# Designing a minibinder for an Idiomarina N-acetyltransferase

The surface to be covered on this N-acetyltransferase from Idiomarina is mostly helical, with contributions from a strand and loops. It mixes aromatic and aliphatic side chains with polar and charged ones.

Target sequence: MSSDTPSRDRVYQVSSNRESASHKLRYVEGSAPDTDECRLCVGSLPQANKSDPLVTVQIAASEDIARLAFFEKQLYDKDAYSSLFFYQALRQWPSGFLTIKSDGKVAGYSLVVPLDGRRATLMSLLVGKSFQGQGLGRVLLEQAINAGQAEEWQELELSVSPDNAPAIKLYKRAGFQSVNTVKDYLGPGEDRLIMRRTL

Starting minibinder, 78 residues: SSGESAAEILDRALRLAGLLAAEFRSLGMPPDATREDFRRALAENPRPREAFIEMDKAFSPYFTVEDLLEMMASEIRR

Predicted complex (target, then binder):
């Protein structure tokens, strides 16, 4: 059985966009301005929609977890990280657990955890389905790298499906290089390409 | 903590979204309805719209309107 589906690739929701890997996070799929206006009334004048949404990146808080668990369930279903996992991640790796917010609403997260005394691994990078197509994944990845540098890690590692060409291109643009492919890395049929970046 | 856990928040939101989706299913909403189909249906039906607005108020610290609509679309498929 082919394991070419991206369902276990926790770094990024991959669309079937074959012509351009760089557009998947910029495709405005299901995105809408989240204002204090009537949220069901399209004809209401949204406030302050004169510019791009305000995007911030910060260390995750416990009130973010319900939404992150929803995003995980939406994208990964039975392979989703649980809310319990996220509570544990906050306790174990708070400095590596970042959320990205769009106009004050949690839109995604990244999780960087120790691999050994010199290296960390990007365990997950996720943007919620309704926030995809806005470049938030790239921003979050850049901030995860910056956080790893601030924590004085020497190297950041990740694994990605070899069939996920858009994600691989994103990582290469961020300075990651392919190292090798590991058979059955995430279980039978889940081969992974290992990529690394010096910090 | 005296607060609701993330798991309880998500379960409660999914349960309420499911109840609203089931109401629309009884009115003929197909199981492949999208969140946009639910947005239109809510705009056209005042009583379910009022229930949705109350759900949105309860969950707005955690979920957007789009998230809640997507929950309805996900739950109608069950």
């Amino acid at each position: 059985m082919s394991s070419d589906t991206p369902s276990r690739d926790r770094v990024y929701q991959v669309s079937s966009n074959r012509e351009s890997a760089s557009h998947k996070l910029r495709y405005v799929e299901g995105s809408a301005p989240d204002t204090d206006e009537c949220r069901l009334c399209v004809g209401s004048l949204p406030q302050a929609n004169k510019s791009d949404p305000l995007v911030t990146v910060q260390i995750a808080a416990s009130e973010d977890i319900a939404r992150l668990a929803f995003f995980e369930k939406q994208l990964y279903d039975k392979d989703a990280y649980s809310s319990l996992f996220f509570y544990q991640a906050l306790r174990q790796w708070p400095s590596g657990f970042l959320t990205i917010k769009s106009d004050g609403k949690v839109a995604g997260y990244s999780l960087v955890v120790p691999l050994d005394g010199r290296r960390a691994t990007l365990m997950s990078l996720l943007v919620g389905k309704s926030f995809q197509g806005q470049g938030l994944g790239r921003v979050l990845l850049e901030q995860a790298i910056n956080a790893g540098q601030a924590e004085e890690w020497q190297e950041l590692e990740l694994s990605v499906s070899p069939d996920n060409a858009p994600a691989i291109k994103l990582y290469k643009r961020a300075g990651f290089q392919s190292v090798n492919t590991v058979k059955d890395y995430l279980g039978p049929g889940e081969d992974r390409l290992i990529m690394r970046r010096t910090l | 903590s005296s607060g609701e856990s993330a798991a309880e928040i998500l379960d409660r939101a999914l349960r309420l979204a499911g109840l609203l989706a089931a109401e629309f299913r009884s009115l003929g909403m197909p199981p492949d309805a999208t969140r946009e189909d639910f947005r239109r249906a809510l705009a056209e039906n005042p009583r379910p719209r009022e229930a949705f607005i109350e759900m949105d108020k309860a969950f707005s610290p955690y979920f957007t309107v789009e998230d809640l609509l997507e929950m309805m679309a996900s739950e109608i498929r069950r």

Every gain, loss or lack of change described here is a computed estimate, not a measurement, and so is every structure. The starting binder cannot be placed reliably on the target. Each design is made from, and compared with, the best so far, called the template. Residues belong to the binder unless marked as the target's.

## Design 1: L14Y

Problem: What happens when a leucine in helix 1 becomes tyrosine?

Solution: L14Y is predicted to improve binding. The binder gains a defined pose, with Y14 against target F70 and K73, where an aromatic ring plausibly suits both the phenyl group and the lysine's hydrocarbon stem. This becomes the template.

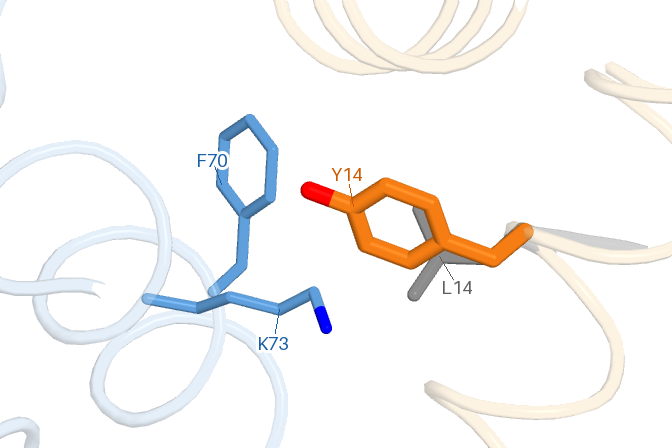
L14Y beside target F70 and K73, with the old side chain gray, the new one orange and target residues blue. The close-ups each come from a single predicted structure, whose polar contacts are dashed; the description keeps to bonds found in a majority of the models.

## Design 2: L10F+R35Q+T64I+E70L

Problem: How do mutations across helices 1, 2 and 4 and a loop fare together?

Solution: They rank far worse. In the template, L10 meets target A69 and F70, R35 grazes target S130, T64 meets target K105, and E70 lies against target F70. The variant has no reliable pose, and this design cannot apportion blame.

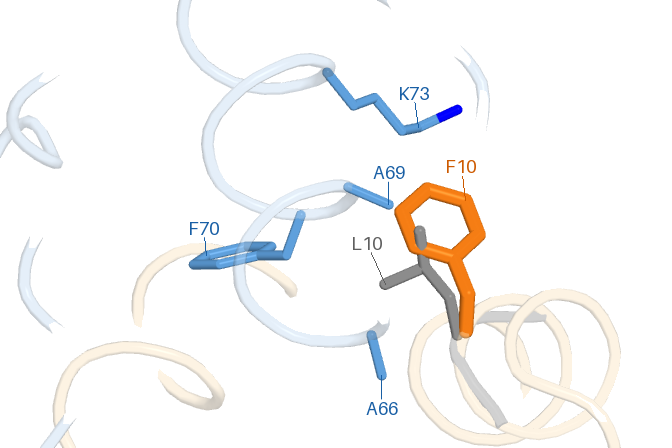
L10F laid onto the template's pose, near target A66, A69, F70 and K73.

## Design 3: P48L+T64I

Problem: What if leucine replaces a helix 3 proline while a loop threonine becomes isoleucine?

Solution: The pair is strongly disfavored by the calculation. P48 has no consistent target contact, whereas T64 rests against target K105. With both replaced, the binder's placement becomes uncertain, and the template stays.

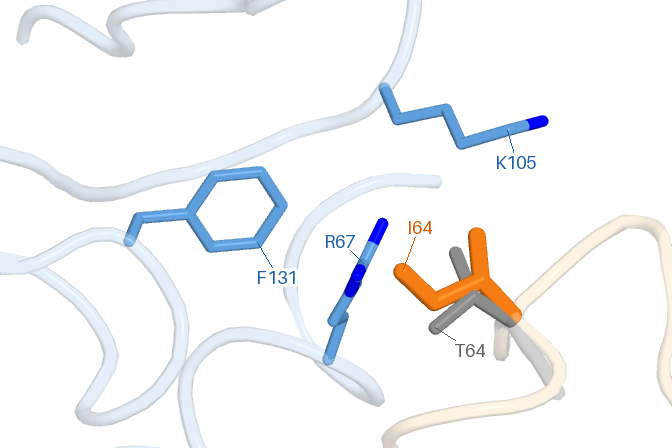
T64I from this pair, overlaid on the template's pose near target R67, K105 and F131.

## Design 4: T64I

Problem: What does the loop mutation do alone?

Solution: T64I is predicted to impair binding severely. The side chain beside target K105 loses its hydroxyl and grows, and no dependable pose remains. This mutation could account for the previous two losses, though it does not show that its partners are harmless.

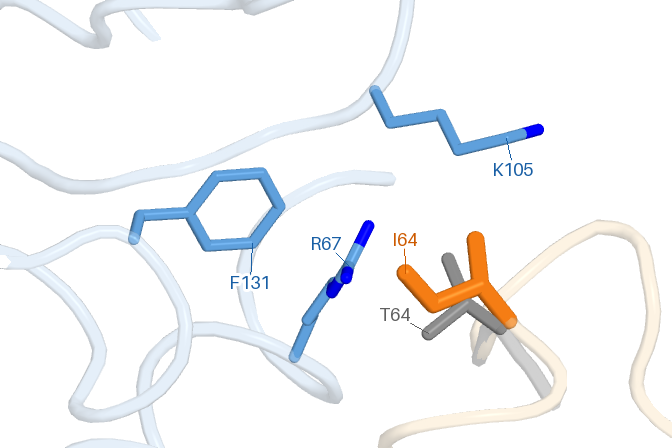
T64I alone, overlaid on the template's pose near target R67, K105 and F131.

## Design 5: A43L+I53E+T64I+E70D

Problem: What follows when T64I joins mutations in helices 2, 3 and 4?

Solution: The combination is predicted to strengthen binding greatly. L43 reaches target L40 and C41, where alanine makes no lasting contact. D70 hydrogen-bonds to target Q74, whereas E70 lies against target F70. I64 meets target R67 as well as K105, and position 53 stays off the interface. Among unchanged residues, R35 gains a hydrogen bond to target S130, and L42 settles against target L40.

Better burial of target L40 may contribute, but no mutation is isolated. The effect of I64 apparently depends on context or is outweighed here. All four enter the template.

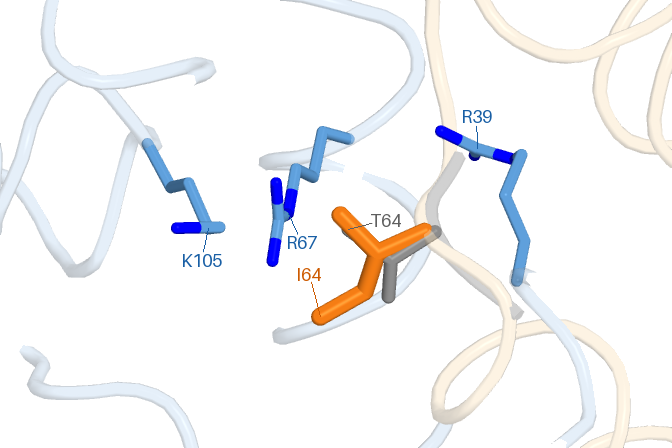
T64I near target R39, R67 and K105, with the old binder laid onto the new pose.

## Design 6: R39V

Problem: How does valine compare with the binder's arginine in helix 2?

Solution: R39V is predicted to be highly deleterious. Binder R39 lies against target L40 and hydrogen-bonds to its backbone. Valine's short side chain cannot donate that bond, which may explain why the pose becomes unreliable.

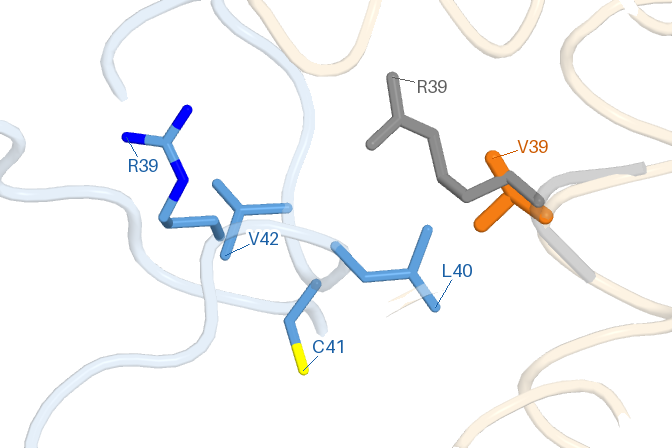
Binder R39V superimposed on the template's pose, beside target R39, L40, C41 and V42.

## Design 7: Y14D

Problem: What comes of exchanging the helix 1 tyrosine for aspartate?

Solution: Y14D ranks worse. Y14 leans on target F70 and K73, while D14 makes no persistent contact. Aspartate might be expected to pair with the lysine, but it seems too short to replace the ring. Tyrosine stays.

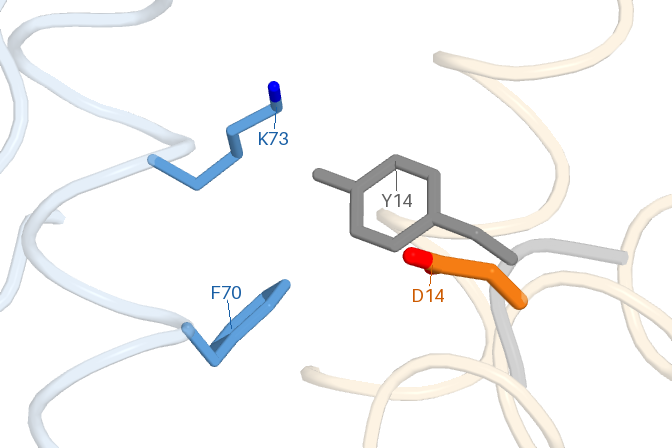
Y14D beside target F70 and K73.

## Design 8: F63E

Problem: Suppose a loop phenylalanine becomes glutamate. Which way does the prediction move?

Solution: F63E is predicted to weaken binding sharply. F63 nestles among target A66, R67 and F70, and the variant cannot be placed with confidence. Despite the nearby arginine, this site probably needs nonpolar bulk more than a negative charge.

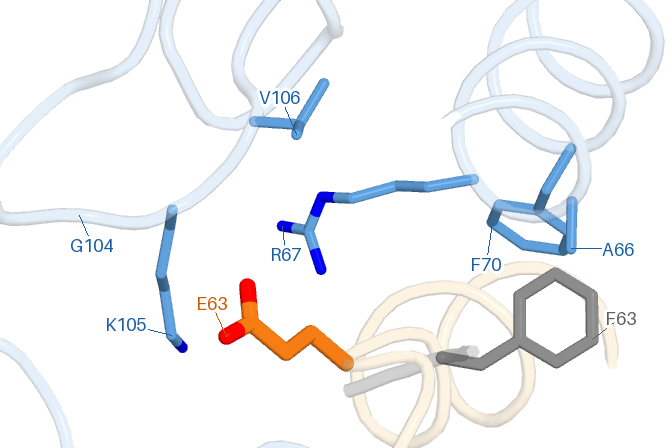
F63E among target A66, R67, F70, G104, K105 and V106.

## Design 9: P48L+E50K

Problem: What results from replacing a proline and reversing a charge in helix 3?

Solution: The pair is favored by the calculation. Neither position holds a steady target contact before or after, so contacts do not explain the gain. An effect on helix conformation or overall charge is possible. Both mutations join the template.

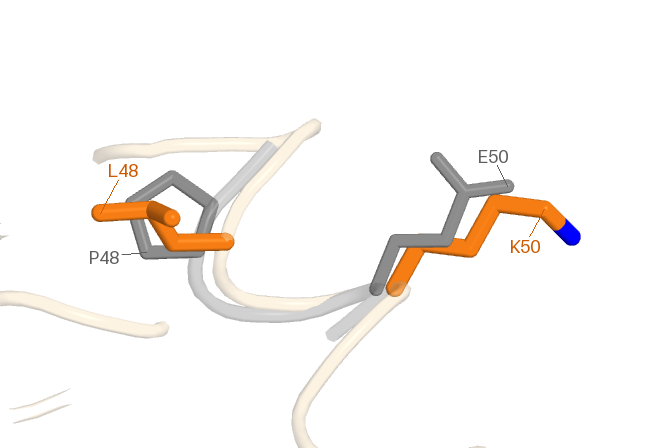
P48L+E50K, with no target residue close enough to be drawn.

## Design 10: A6E+L43I+I64N+E66T

Problem: How does the template respond to these substitutions in three helices and a loop?

Solution: The design ranks far worse. In the template, A6 fits against target I65, A66 and Y87, with a hydrogen bond from its backbone to that tyrosine. L43 meets target L40; I64 meets target R67, K105 and F131; and E66 skims target G43, S44 and S130. The variant lacks a trustworthy pose. Crowding by glutamate at position 6 is one of several possible causes.

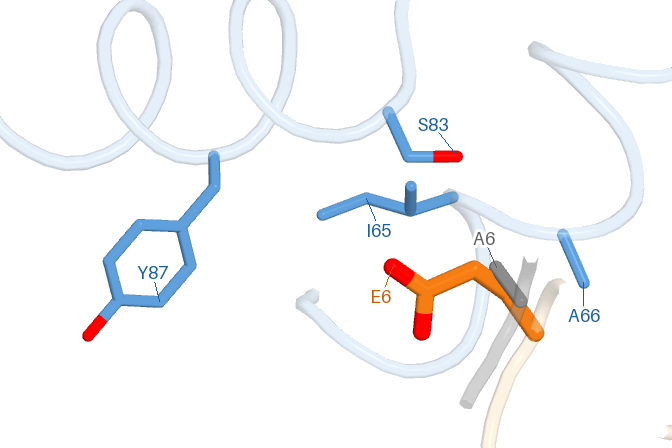
A6E beside target I65, A66, S83 and Y87.

## Design 11: D67E

Problem: What difference does one extra methylene make in helix 4?

Solution: D67E is predicted to impair binding greatly. D67 forms a salt bridge with target R67 and touches target F70, while E67 leaves the pose uncertain. Since the charge is conserved, the carboxylate's exact reach probably matters.

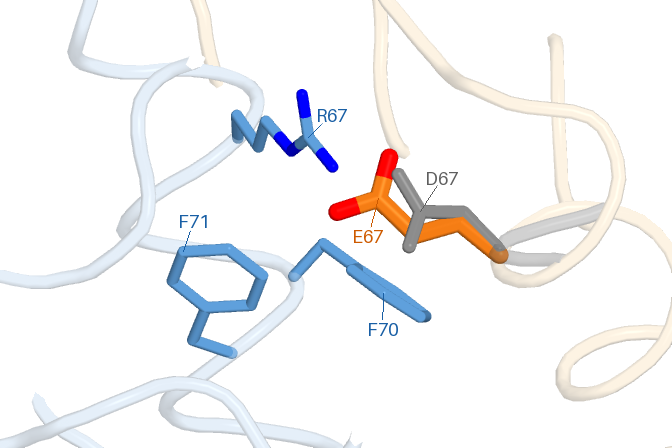
D67E laid onto the template's pose, near target R67, F70 and F71.

## Design 12: E66W

Problem: And if a helix 4 glutamate becomes tryptophan?

Solution: The calculation strongly disfavors E66W. E66 only brushes target G43, S44 and S130, yet no reliable pose survives its replacement. The indole may be too large, or the lost charge may matter.

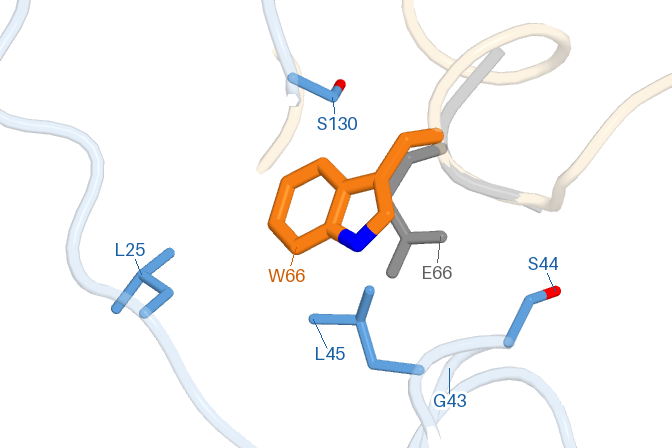
E66W overlaid on the template's pose, near target L25, G43, S44, L45 and S130.

## Design 13: R39A+R49A

Problem: What is the effect of trimming arginines in helices 2 and 3 to alanine?

Solution: Binding is predicted to weaken greatly. Binder R39 hydrogen-bonds to the backbone of target L40, and R49 rests against that same leucine. Without them, placement is uncertain. This agrees with R39V but leaves the contribution of R49 unresolved.

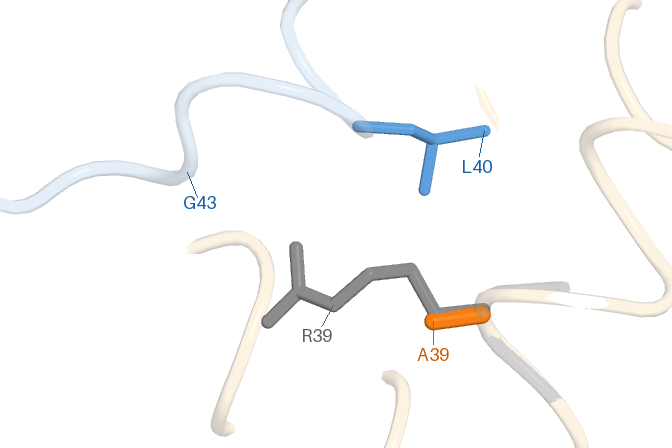
Binder R39A laid onto the template's pose, beside target L40 and G43.

## Design 14: Y14F

Problem: How does the helix 1 ring fare without its hydroxyl?

Solution: Y14F ranks far worse. F14 still lies against target F70 and K73, just as Y14 does, so the contacts offer no explanation. The hydroxyl may matter, but aspartate also lacks it and costs less, albeit on an earlier template.

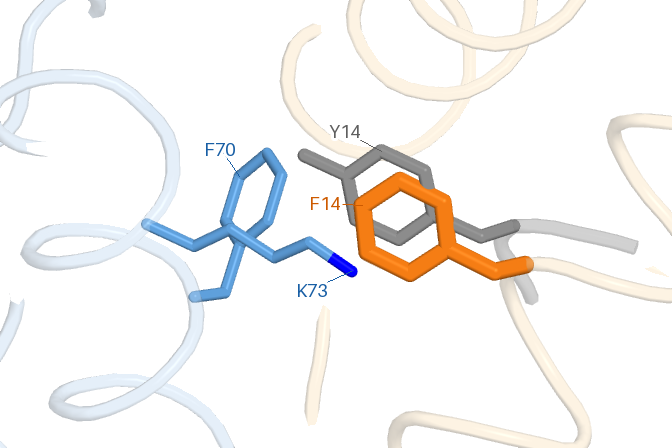
Y14F beside target F70 and K73.

## Design 15: Y14M+L43A+I64A+M71H

Problem: What if two aliphatic residues shrink while helices 1 and 4 receive methionine and histidine?

Solution: The set is predicted to be strongly deleterious. It alters Y14 and M71, both against target F70, and shortens L43 beside target L40 and I64 beside target R67, K105 and F131. No convincing pose emerges. Lost packing is a plausible cause, though no single mutation can be blamed.

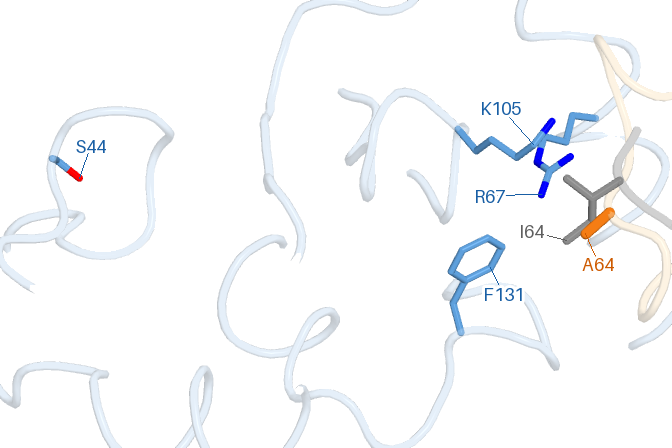
I64A near target S44, R67, K105 and F131.

## Design 16: A7G+L43I

Problem: Where do glycine in helix 1 and isoleucine in helix 2 take the design?

Solution: Together they are predicted to impair binding severely. A7 lightly touches target S83 and L43 contacts target L40, whereas the variant's placement is unresolved. Glycine may loosen its helix, or the β-branched isoleucine may fit poorly; neither is tested alone.

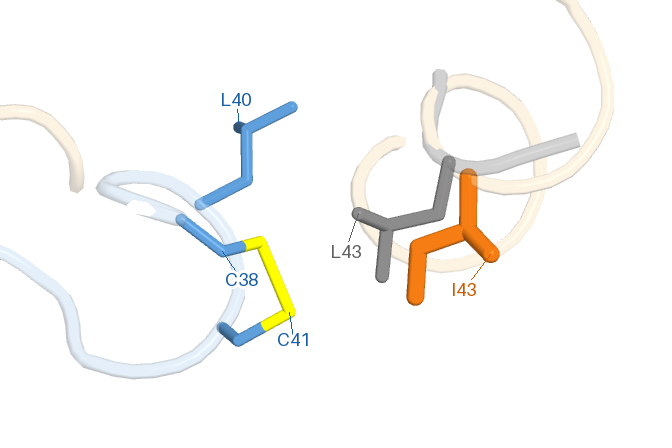
L43I superimposed on the template's pose, near target C38, L40 and C41.

## Design 17: Y14D+F52L

Problem: What happens when aromatics in helices 1 and 3 become aspartate and leucine?

Solution: The pair is heavily disfavored by the calculation. Y14 meets target F70 and K73, and F52 meets target L40; replacing both leaves no dependable pose. The loss exceeds that of Y14D alone, suggesting a role for F52, although the templates differ.

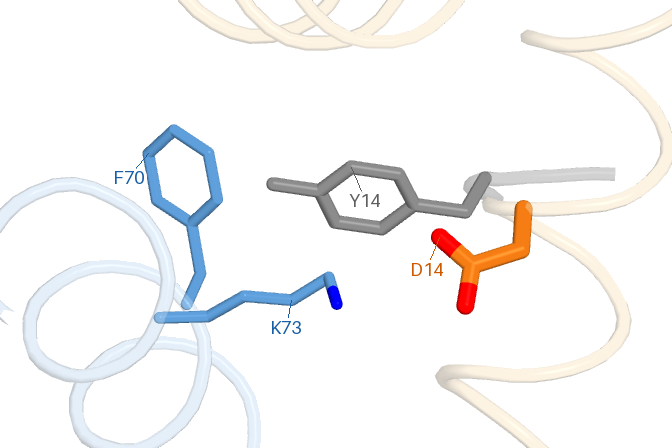
Y14D laid onto the template's pose, beside target F70 and K73.

## The resulting binder

Design 9 is the best overall and ranks far better than the start. It carries L14Y+A43L+P48L+E50K+I53E+T64I+E70D, and its interface is predicted with confidence.

Final sequence: SSGESAAEILDRAYRLAGLLAAEFRSLGMPPDATREDFRRALLENPRLRKAFEEMDKAFSPYFIVEDLLDMMASEIRR

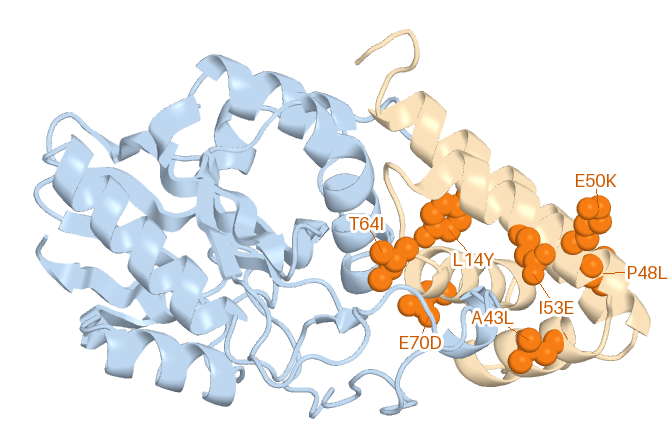
The whole final complex, with the target pale blue, the binder pale orange and side chains that differ from the start as orange spheres.

## What this target wants from a binder

The predictions favor covering two hydrophobic residues, target L40 and F70. Around target L40 sit binder L42, L43, F52, V65 and R49, with binder R39 donating a hydrogen bond to the backbone. Around target F70 sit L10, Y14, F63 and M71. Tyrosine is preferred at position 14 over every alternative tried, and phenylalanine over glutamate at 63. Nearby, the small A6 and aliphatic I9 meet target A66.

Polar contacts complete the modelled interface: D67 pairs with target R67, D56 with target R39, D70 with target Q74, and R35 with target S130. Of these, only position 67 is tested alone, and it favors the shorter acid. I64 is favored only in company with L43, E53 and D70, while L48 and K50 are predicted to be beneficial as a pair without steady target contact.

The predictions argue against removing the arginine at binder position 39, putting acids in place of interface aromatics, or introducing tryptophan at 66. Even conservative exchanges deserve caution, since Y14F and D67E each bring a large predicted loss.